The surface this nanobody covers is made of helices, short strands and loops, with exposed hydrophobic side chains lying beside charged and polar ones. It belongs to a thyroglobulin-like protein from the tick Ornithodoros turicata, and the sequence may be just one domain of that protein. Every structure and outcome here comes from a structural model, so each is a plausible prediction that has not been measured.

Target: MKDQRYDDMMPRCIVGFLNLTAMEKEMRSDNDTTLVGMDTPYCDPDGSYAPKQCKDDRCYCVRPDGRPYDNQDTVPRYSVEEQEMTCNCLREKELLSSAEVPMTMLIRTFLRHRCARNGNYLPLQCTTFSSCRCVDKDGFQNSPDVMVSERHSLPCYKREYDRYFREEIEEFE

Starting nanobody: QVQLVESGGGLVQAGGSLRLSCAASGSISSSYIMGWYRQAPGKQRELVAAINSPGFTIYADSVKGRFTLSRDNAKNTVYLQMNSLKPEDTAVYYCNVFRAGSYWGQGTQVTVSS

Backbone model:
């Protein structure tokens, strides 16, 4: 149990926001202008960190406690890539860690969806029930289901996506 | 900040059907897990069915083949079609939305008479 104090604290995002505001005031003590680019965290209404955070010129996905996800790509701030970044795929997986959904059911179905490196849903989603579908960046289905063997007929299909679904492809084939 | 409006409960004979609906509104973004839980008197609340953003569903073993969960993504609404109802399905059914925490409806009573 590395960090039990987290469970007992005030909502973390609000604390992070207040700390950065205090640092900004200290940096103004020599009558320089406020440092441009001092970034405050984005908070959800419940005091947790919003899924997407930006620091300096880059944006990235975080857990509700503000910790970044491993193995993600960052995107340039204010870019088209940043406008498209929702981080919702990673957040859906994080929500599945809650104790309110039985893990065995999660493993068979919900934990098989795949996230792209920017934290969005991978456009192709396949299951061990021998079907694939396309989804938009928010994860909503936007094509009919097809058999895994027919996945190449989907408009979202790219060959590089196959590595995400090796079990599903091998089990069927 | 998320409001859940449940409907469709009631009294039904064994073998009958009901359709529950739950609409989520308020300060919500896309990418939710929505579902239904139920609680009978003196029992723990149990998952009945859930659907994720890509549309994949899970069901409790006790309802598989009888209940069908679907979602209208544009309306953030889920529907639970309950067929072949049994007296043991009698419970308060709660809608749930998982996003940065859980949001719960107030519950709707389903009573299945023998």

Residues are numbered sequentially along each chain, without an antibody numbering scheme. Substitutions are always in the binder, and each variant is compared with the current lead. At first that is the starting design, which the model cannot place reliably, so its residues have no known target contacts.

The first variant, S31->I/P54->D, puts a branched hydrophobe in CDR1 and an acid in CDR2. Predicted affinity decreases. The binding mode remains uncertain, leaving no contacts to explain the result.

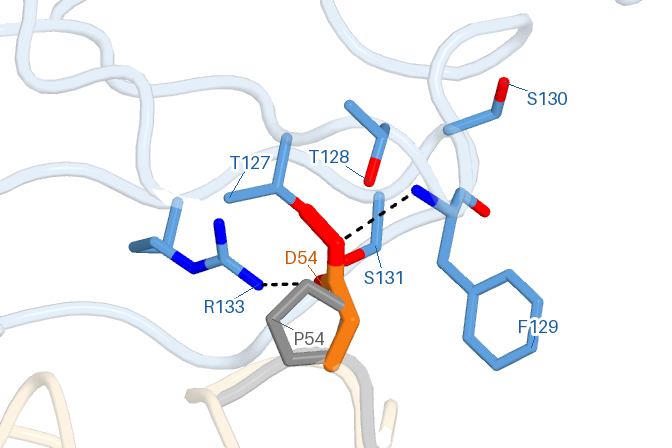
P54->D near target T127, F129 and R133, with the designs superposed, the old side chain gray, the new one orange and target residues blue. Throughout, dashed lines are the polar contacts of just the one model drawn; the text counts only contacts that most of the models share.

S53->P/P54->F moves the CDR2 proline one place earlier and follows it with an aromatic ring. This is a poorer predicted binder, again without a dependable placement. Moving a proline can reshape a loop, though that is only a possibility here.

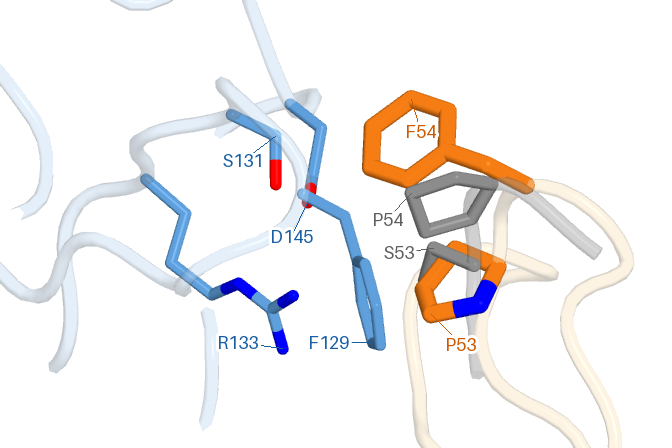
S53->P/P54->F near target F129, S131 and R133, with the designs superposed.

In P54->V/F56->Y, CDR2 trades its proline for valine and gains a hydroxyl on its aromatic ring. Computed binding goes down, and neither new residue can be assigned a partner.

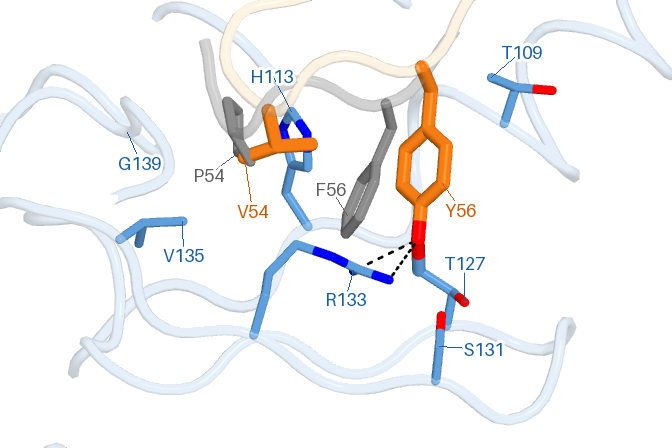
P54->V/F56->Y with target H113, T127, R133 and V135.

N52->L/S102->P replaces a polar CDR2 residue with a hydrophobe and stiffens CDR3. The pair is predicted to be damaging. With the complex still undefined, the cause is unknown.

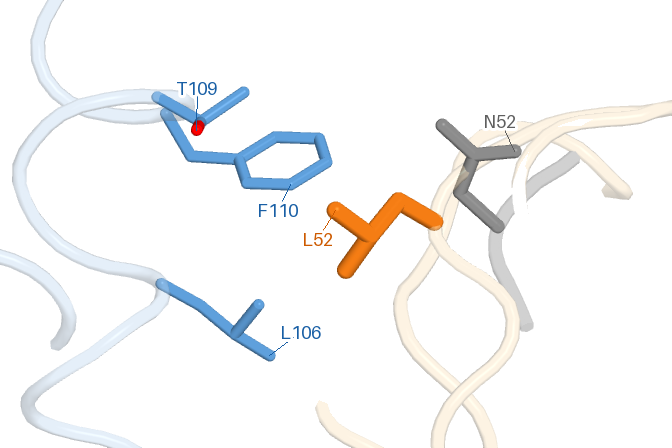
N52->L near target L106, T109 and F110, with the designs superposed.

F56->T/Y59->L removes two aromatic rings from CDR2. The result is a predicted loss, and the nanobody still finds no clear seat on the target.

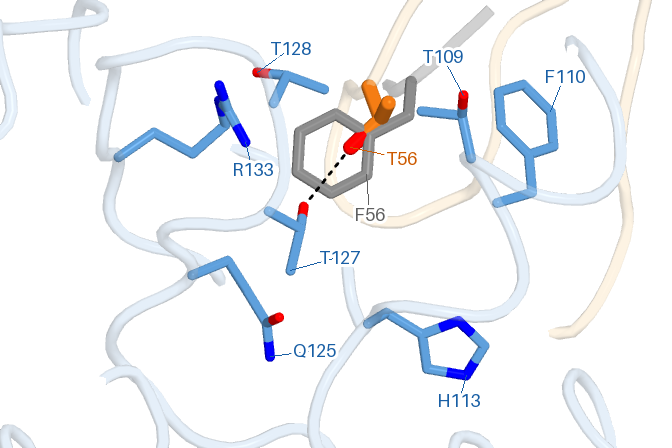
F56->T with target H113, Q125, T127 and R133.

S31->N/R99->D places an amide in CDR1 and reverses a charge in CDR3. Predicted affinity falls. No trustworthy structure emerges to show whether the charge is responsible.

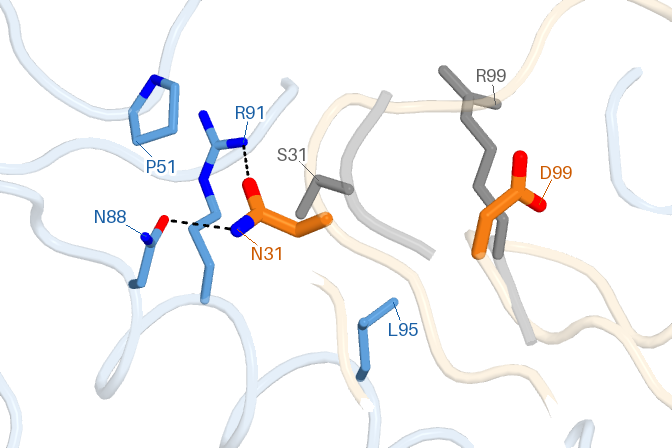
S31->N/R99->D near target P51, N88, R91 and L95, with the designs superposed.

With I33->Q/P54->G, a CDR1 hydrophobe turns polar and the CDR2 backbone becomes freer. Computed binding drops. Extra flexibility can make a loop costlier to order, but the unresolved complex gives no way to check.

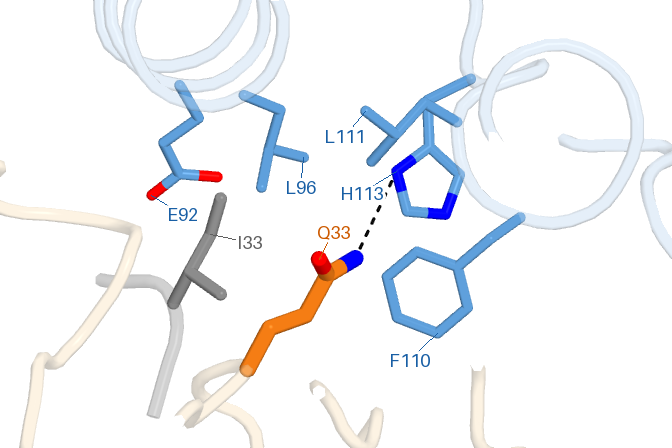
I33->Q with target E92, L96 and F110.

S31->A/N52->L strips a polar group from each of CDR1 and CDR2. This variant is also a poorer predicted binder than the starting design, and its orientation is just as unclear.

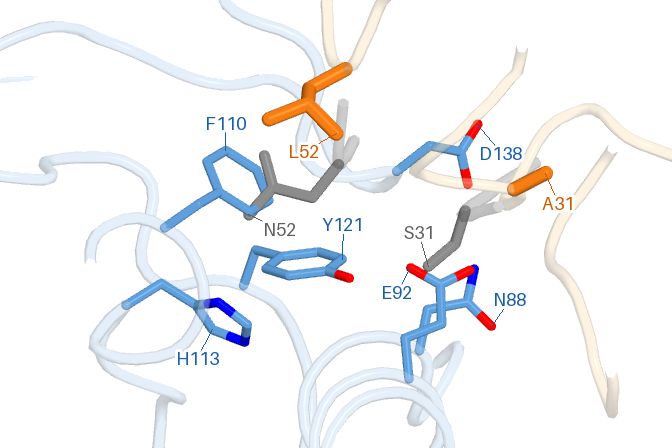
S31->A/N52->L with target N88, E92, H113 and Y121.

S30->N/S31->L enlarges two neighboring CDR1 serines. The change is predicted to be damaging, with no reliable contacts to say why. The starting design remains the current lead.

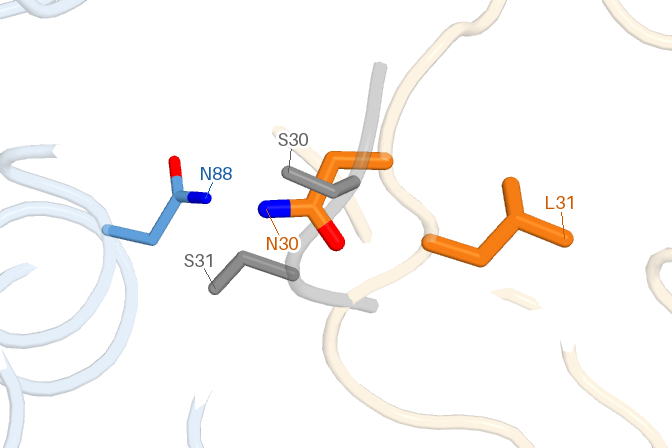
S30->N/S31->L near target N88, with the designs superposed.

S31->A/I58->A shrinks one side chain in CDR1 and another in CDR2. Predicted affinity increases greatly, and this variant becomes the current lead. The nanobody now has a defined position, with A31 resting against target N88 and E92, and A58 against the hydrophobic group of L106, I107, F110 and L111. A methyl group may let CDR2 approach this patch more closely than isoleucine does. Since A31 brought no gain alongside L52, position 58 is the likelier cause, although it is not tested alone.

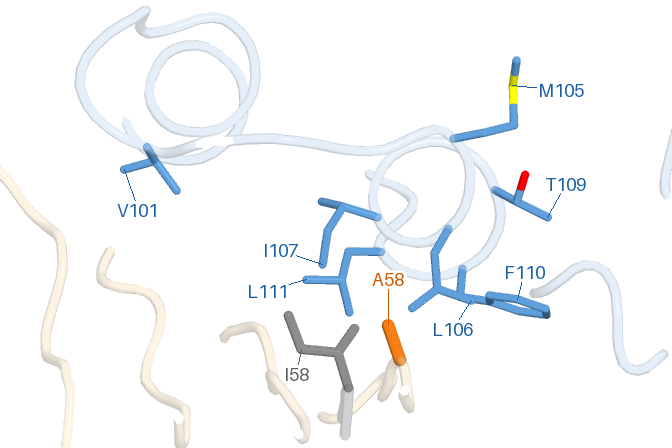
I58->A with target L106, I107, F110 and L111.

A31->M/A58->F puts large hydrophobes in place of both alanines, the first touching target N88 and E92 and the second the patch around F110. Computed binding goes down sharply. The defined placement disappears, which suggests that at least one site lacks room for a large side chain, however well its chemistry matches.

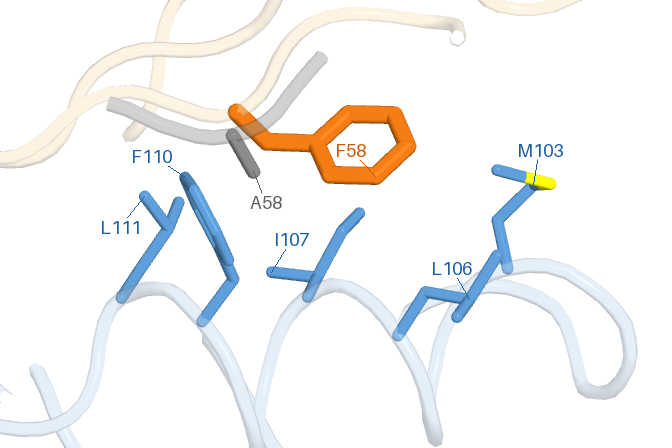
A58->F with target L106, I107, F110 and L111.

A31->S/A100->P restores the serine beside target N88 and E92, and puts proline at a CDR3 position that only grazes D46 and L95. This is a predicted gain, and both substitutions enter the current lead. S31 hydrogen-bonds to target E92 and Y121, the backbone of binder Y32 also bonds to E92, and binder F98 meets L96. P100 has no consistent partner, so any benefit from it may lie in shaping CDR3. The two contributions cannot be separated, but the bound arrangement evidently does not need alanine at 31.

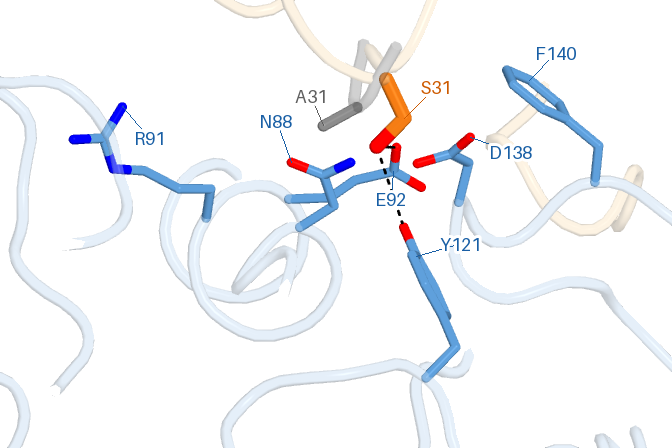
A31->S with target N88, E92 and Y121.

G55->Y/Y59->F alters two CDR2 residues at the fringe of the interface, where G55 brushes target R133 and Y59 brushes L106. A large predicted loss follows, and the model can no longer settle on a complex. Glycine permits backbone angles that other residues resist, so its replacement is a plausible cause, though the lost hydroxyl at 59 may matter too.

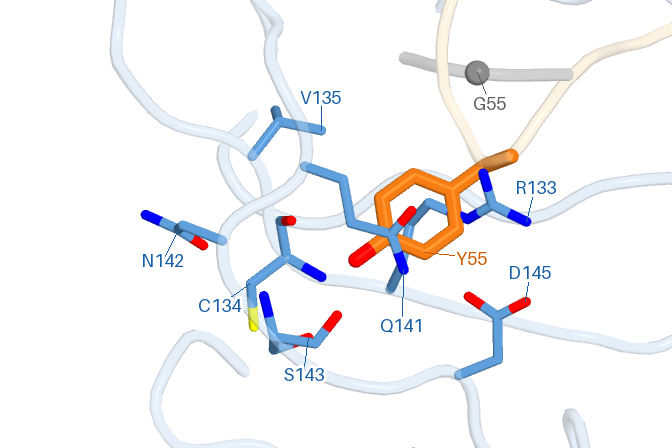
G55->Y near target R133, V135 and Q141, with the designs superposed.

In P54->D/A58->I, the outgoing proline lies against target Y121 and Q125 and bonds through its backbone to R133, while the alanine touches F110 and L111. Predicted affinity decreases steeply, and the placement becomes uncertain again. Aspartate would bring a charge to where a nonpolar ring sat, and isoleucine restores the starting bulk at 58. Either could upset the fit.

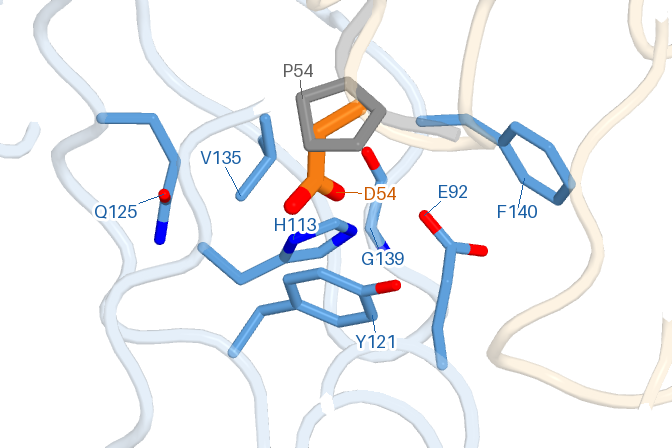
P54->D near target Y121, Q125 and V135, with the designs superposed.

T57->W/P100->Y adds aromatic rings at a CDR2 position that skims target F110 and L111 and a CDR3 position with no regular partner. The combination is predicted to be highly damaging. W57 makes only glancing contact, while Y100 lies against target P64, R91 and L95 and bonds to the R91 backbone. New hydrogen bonds also join binder S31 to N88 and G55 to R133. However, binder Y32 loses its bond to E92, N52 its bond to the R112 backbone, and P54 its contact with Q125. The added contacts apparently do not repay the disturbance of existing ones.

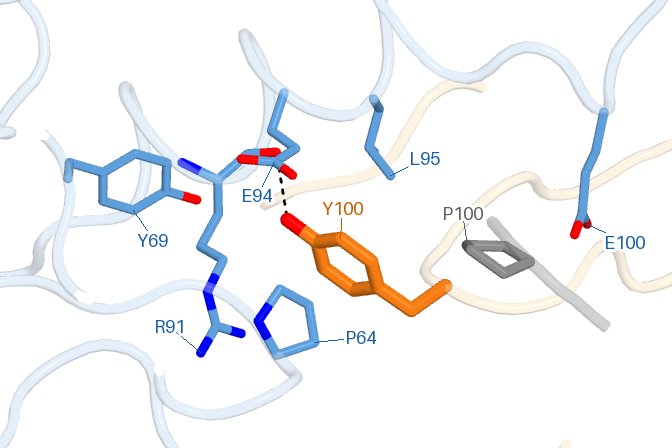
P100->Y with target P64, R91 and L95.

T57->I/A58->I installs two isoleucines facing target F110 and L111, which T57 touches lightly and A58 more firmly. This is a much poorer predicted binder. I57 hardly reaches L111, whereas I58 contacts L106, I107, F110 and L111. Some hydrogen bonds form elsewhere, but binder Y32 loses its bond to E92, and N52 leaves H113 and switches its bond from the backbone of R112 to that of L111. Extra bulk probably displaces the loops, in keeping with the large predicted losses of the other variants that enlarge A58.

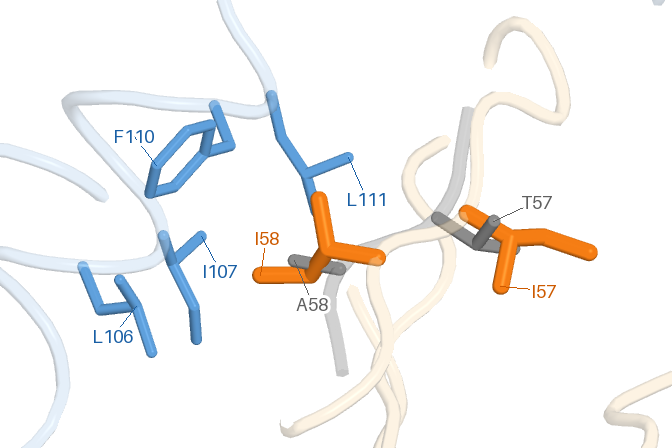
T57->I/A58->I with target L106, I107, F110 and L111.

S53->D/G55->F changes a serine that bonds to target E92 through both backbone and side chain and also touches F140, together with the glycine near R133. Computed binding plunges, and no credible arrangement remains. An aspartate facing E92 would replace a hydrogen-bond donor with a repelling charge, and a ring at 55 may again strain the loop.

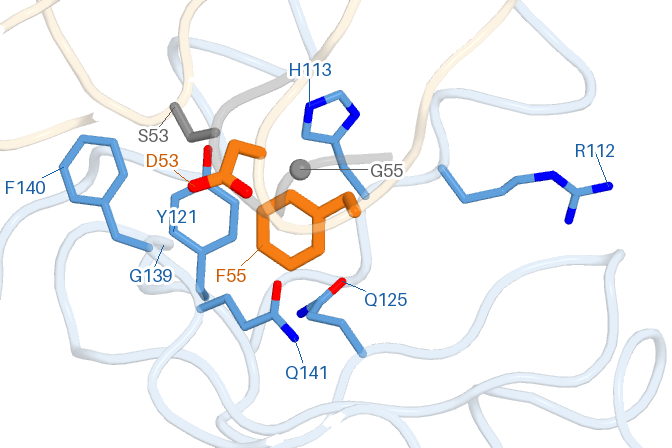
S53->D/G55->F near target H113, Y121 and F140, with the designs superposed.

Y32->N/A50->Y removes a ring from CDR1, where the backbone bonds to target E92, and adds one in CDR2, where alanine scarcely reaches L111. The pair is predicted to be advantageous and becomes the current lead. N32 keeps the backbone bond and touches F140. Y50 lies among target L96, V101, M105 and T109 and bonds to the M105 backbone, a good setting for a nonpolar ring with a polar tip. The nanobody also shifts: its framework L47 moves from I107 to V101 and M105, and S30 meets P51, while N52 loses its bond to R112 and P54 its contact with Q125. Filling space beside position 50 is an attractive explanation, but N32 and the shift may share the credit.

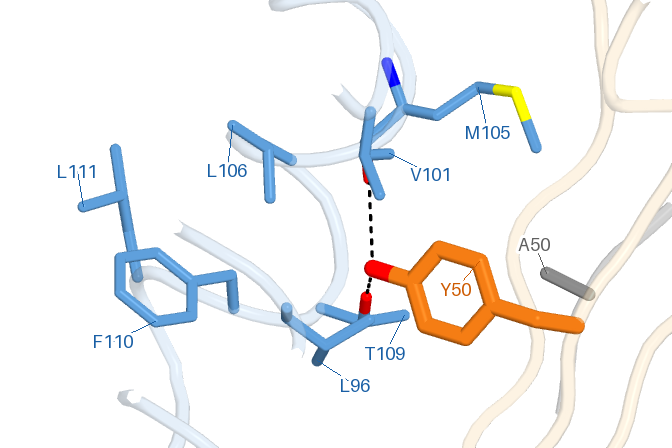
A50->Y with target L96, V101, M105 and T109.

This last lead is the best design overall and carries Y32->N/A50->Y/I58->A/A100->P. Its predicted affinity is far above that of the start, and its modelled interface is moderately confident.

Final nanobody: QVQLVESGGGLVQAGGSLRLSCAASGSISSSNIMGWYRQAPGKQRELVAYINSPGFTAYADSVKGRFTLSRDNAKNTVYLQMNSLKPEDTAVYYCNVFRPGSYWGQGTQVTVSS

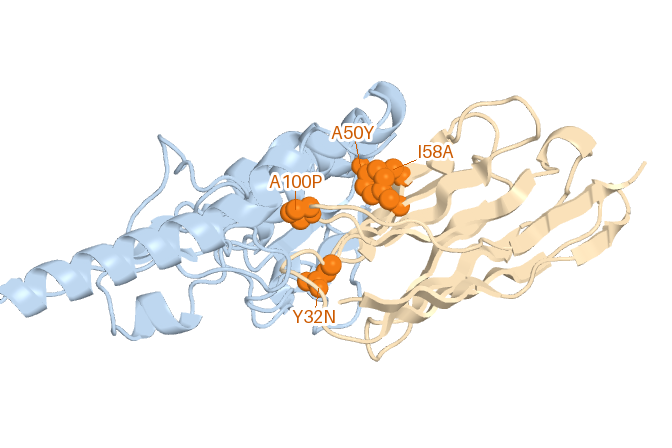
The whole final complex, with the target pale blue, the binder pale orange and side chains that differ from the start as orange spheres.

For this target, the predictions favor hydrophobic cover over L96, A99, V101, M105 and T109, supplied by binder I33, L47, Y50, A58 and F98. Size matters by position: a tyrosine fits at 50, while 58 does best small. Target E92 is the polar anchor and is served by hydrogen-bond donors, namely the backbone of binder residue 32 and both the backbone and hydroxyl of S53.

Around that center, the modelled CDR2 uses the amide of N52 to bond to target H113, the ring of P54 to cover Y121 and V135, and the ring of F56 to lie across Q125, T127 and R133. At the acidic edge, binder S30 bonds to D44 and R99 forms a salt bridge with D46, while P100 now nestles against Y6, S48, P64 and L95.

The predictions argue against enlarging positions 57 and 58, replacing G55 with an aromatic residue, and putting acids at 53 or 54, although each warning rests on paired substitutions. They favor additions that preserve the hydrogen bonds to target E92, since variants that gain contacts while losing one of those bonds are much poorer predicted binders.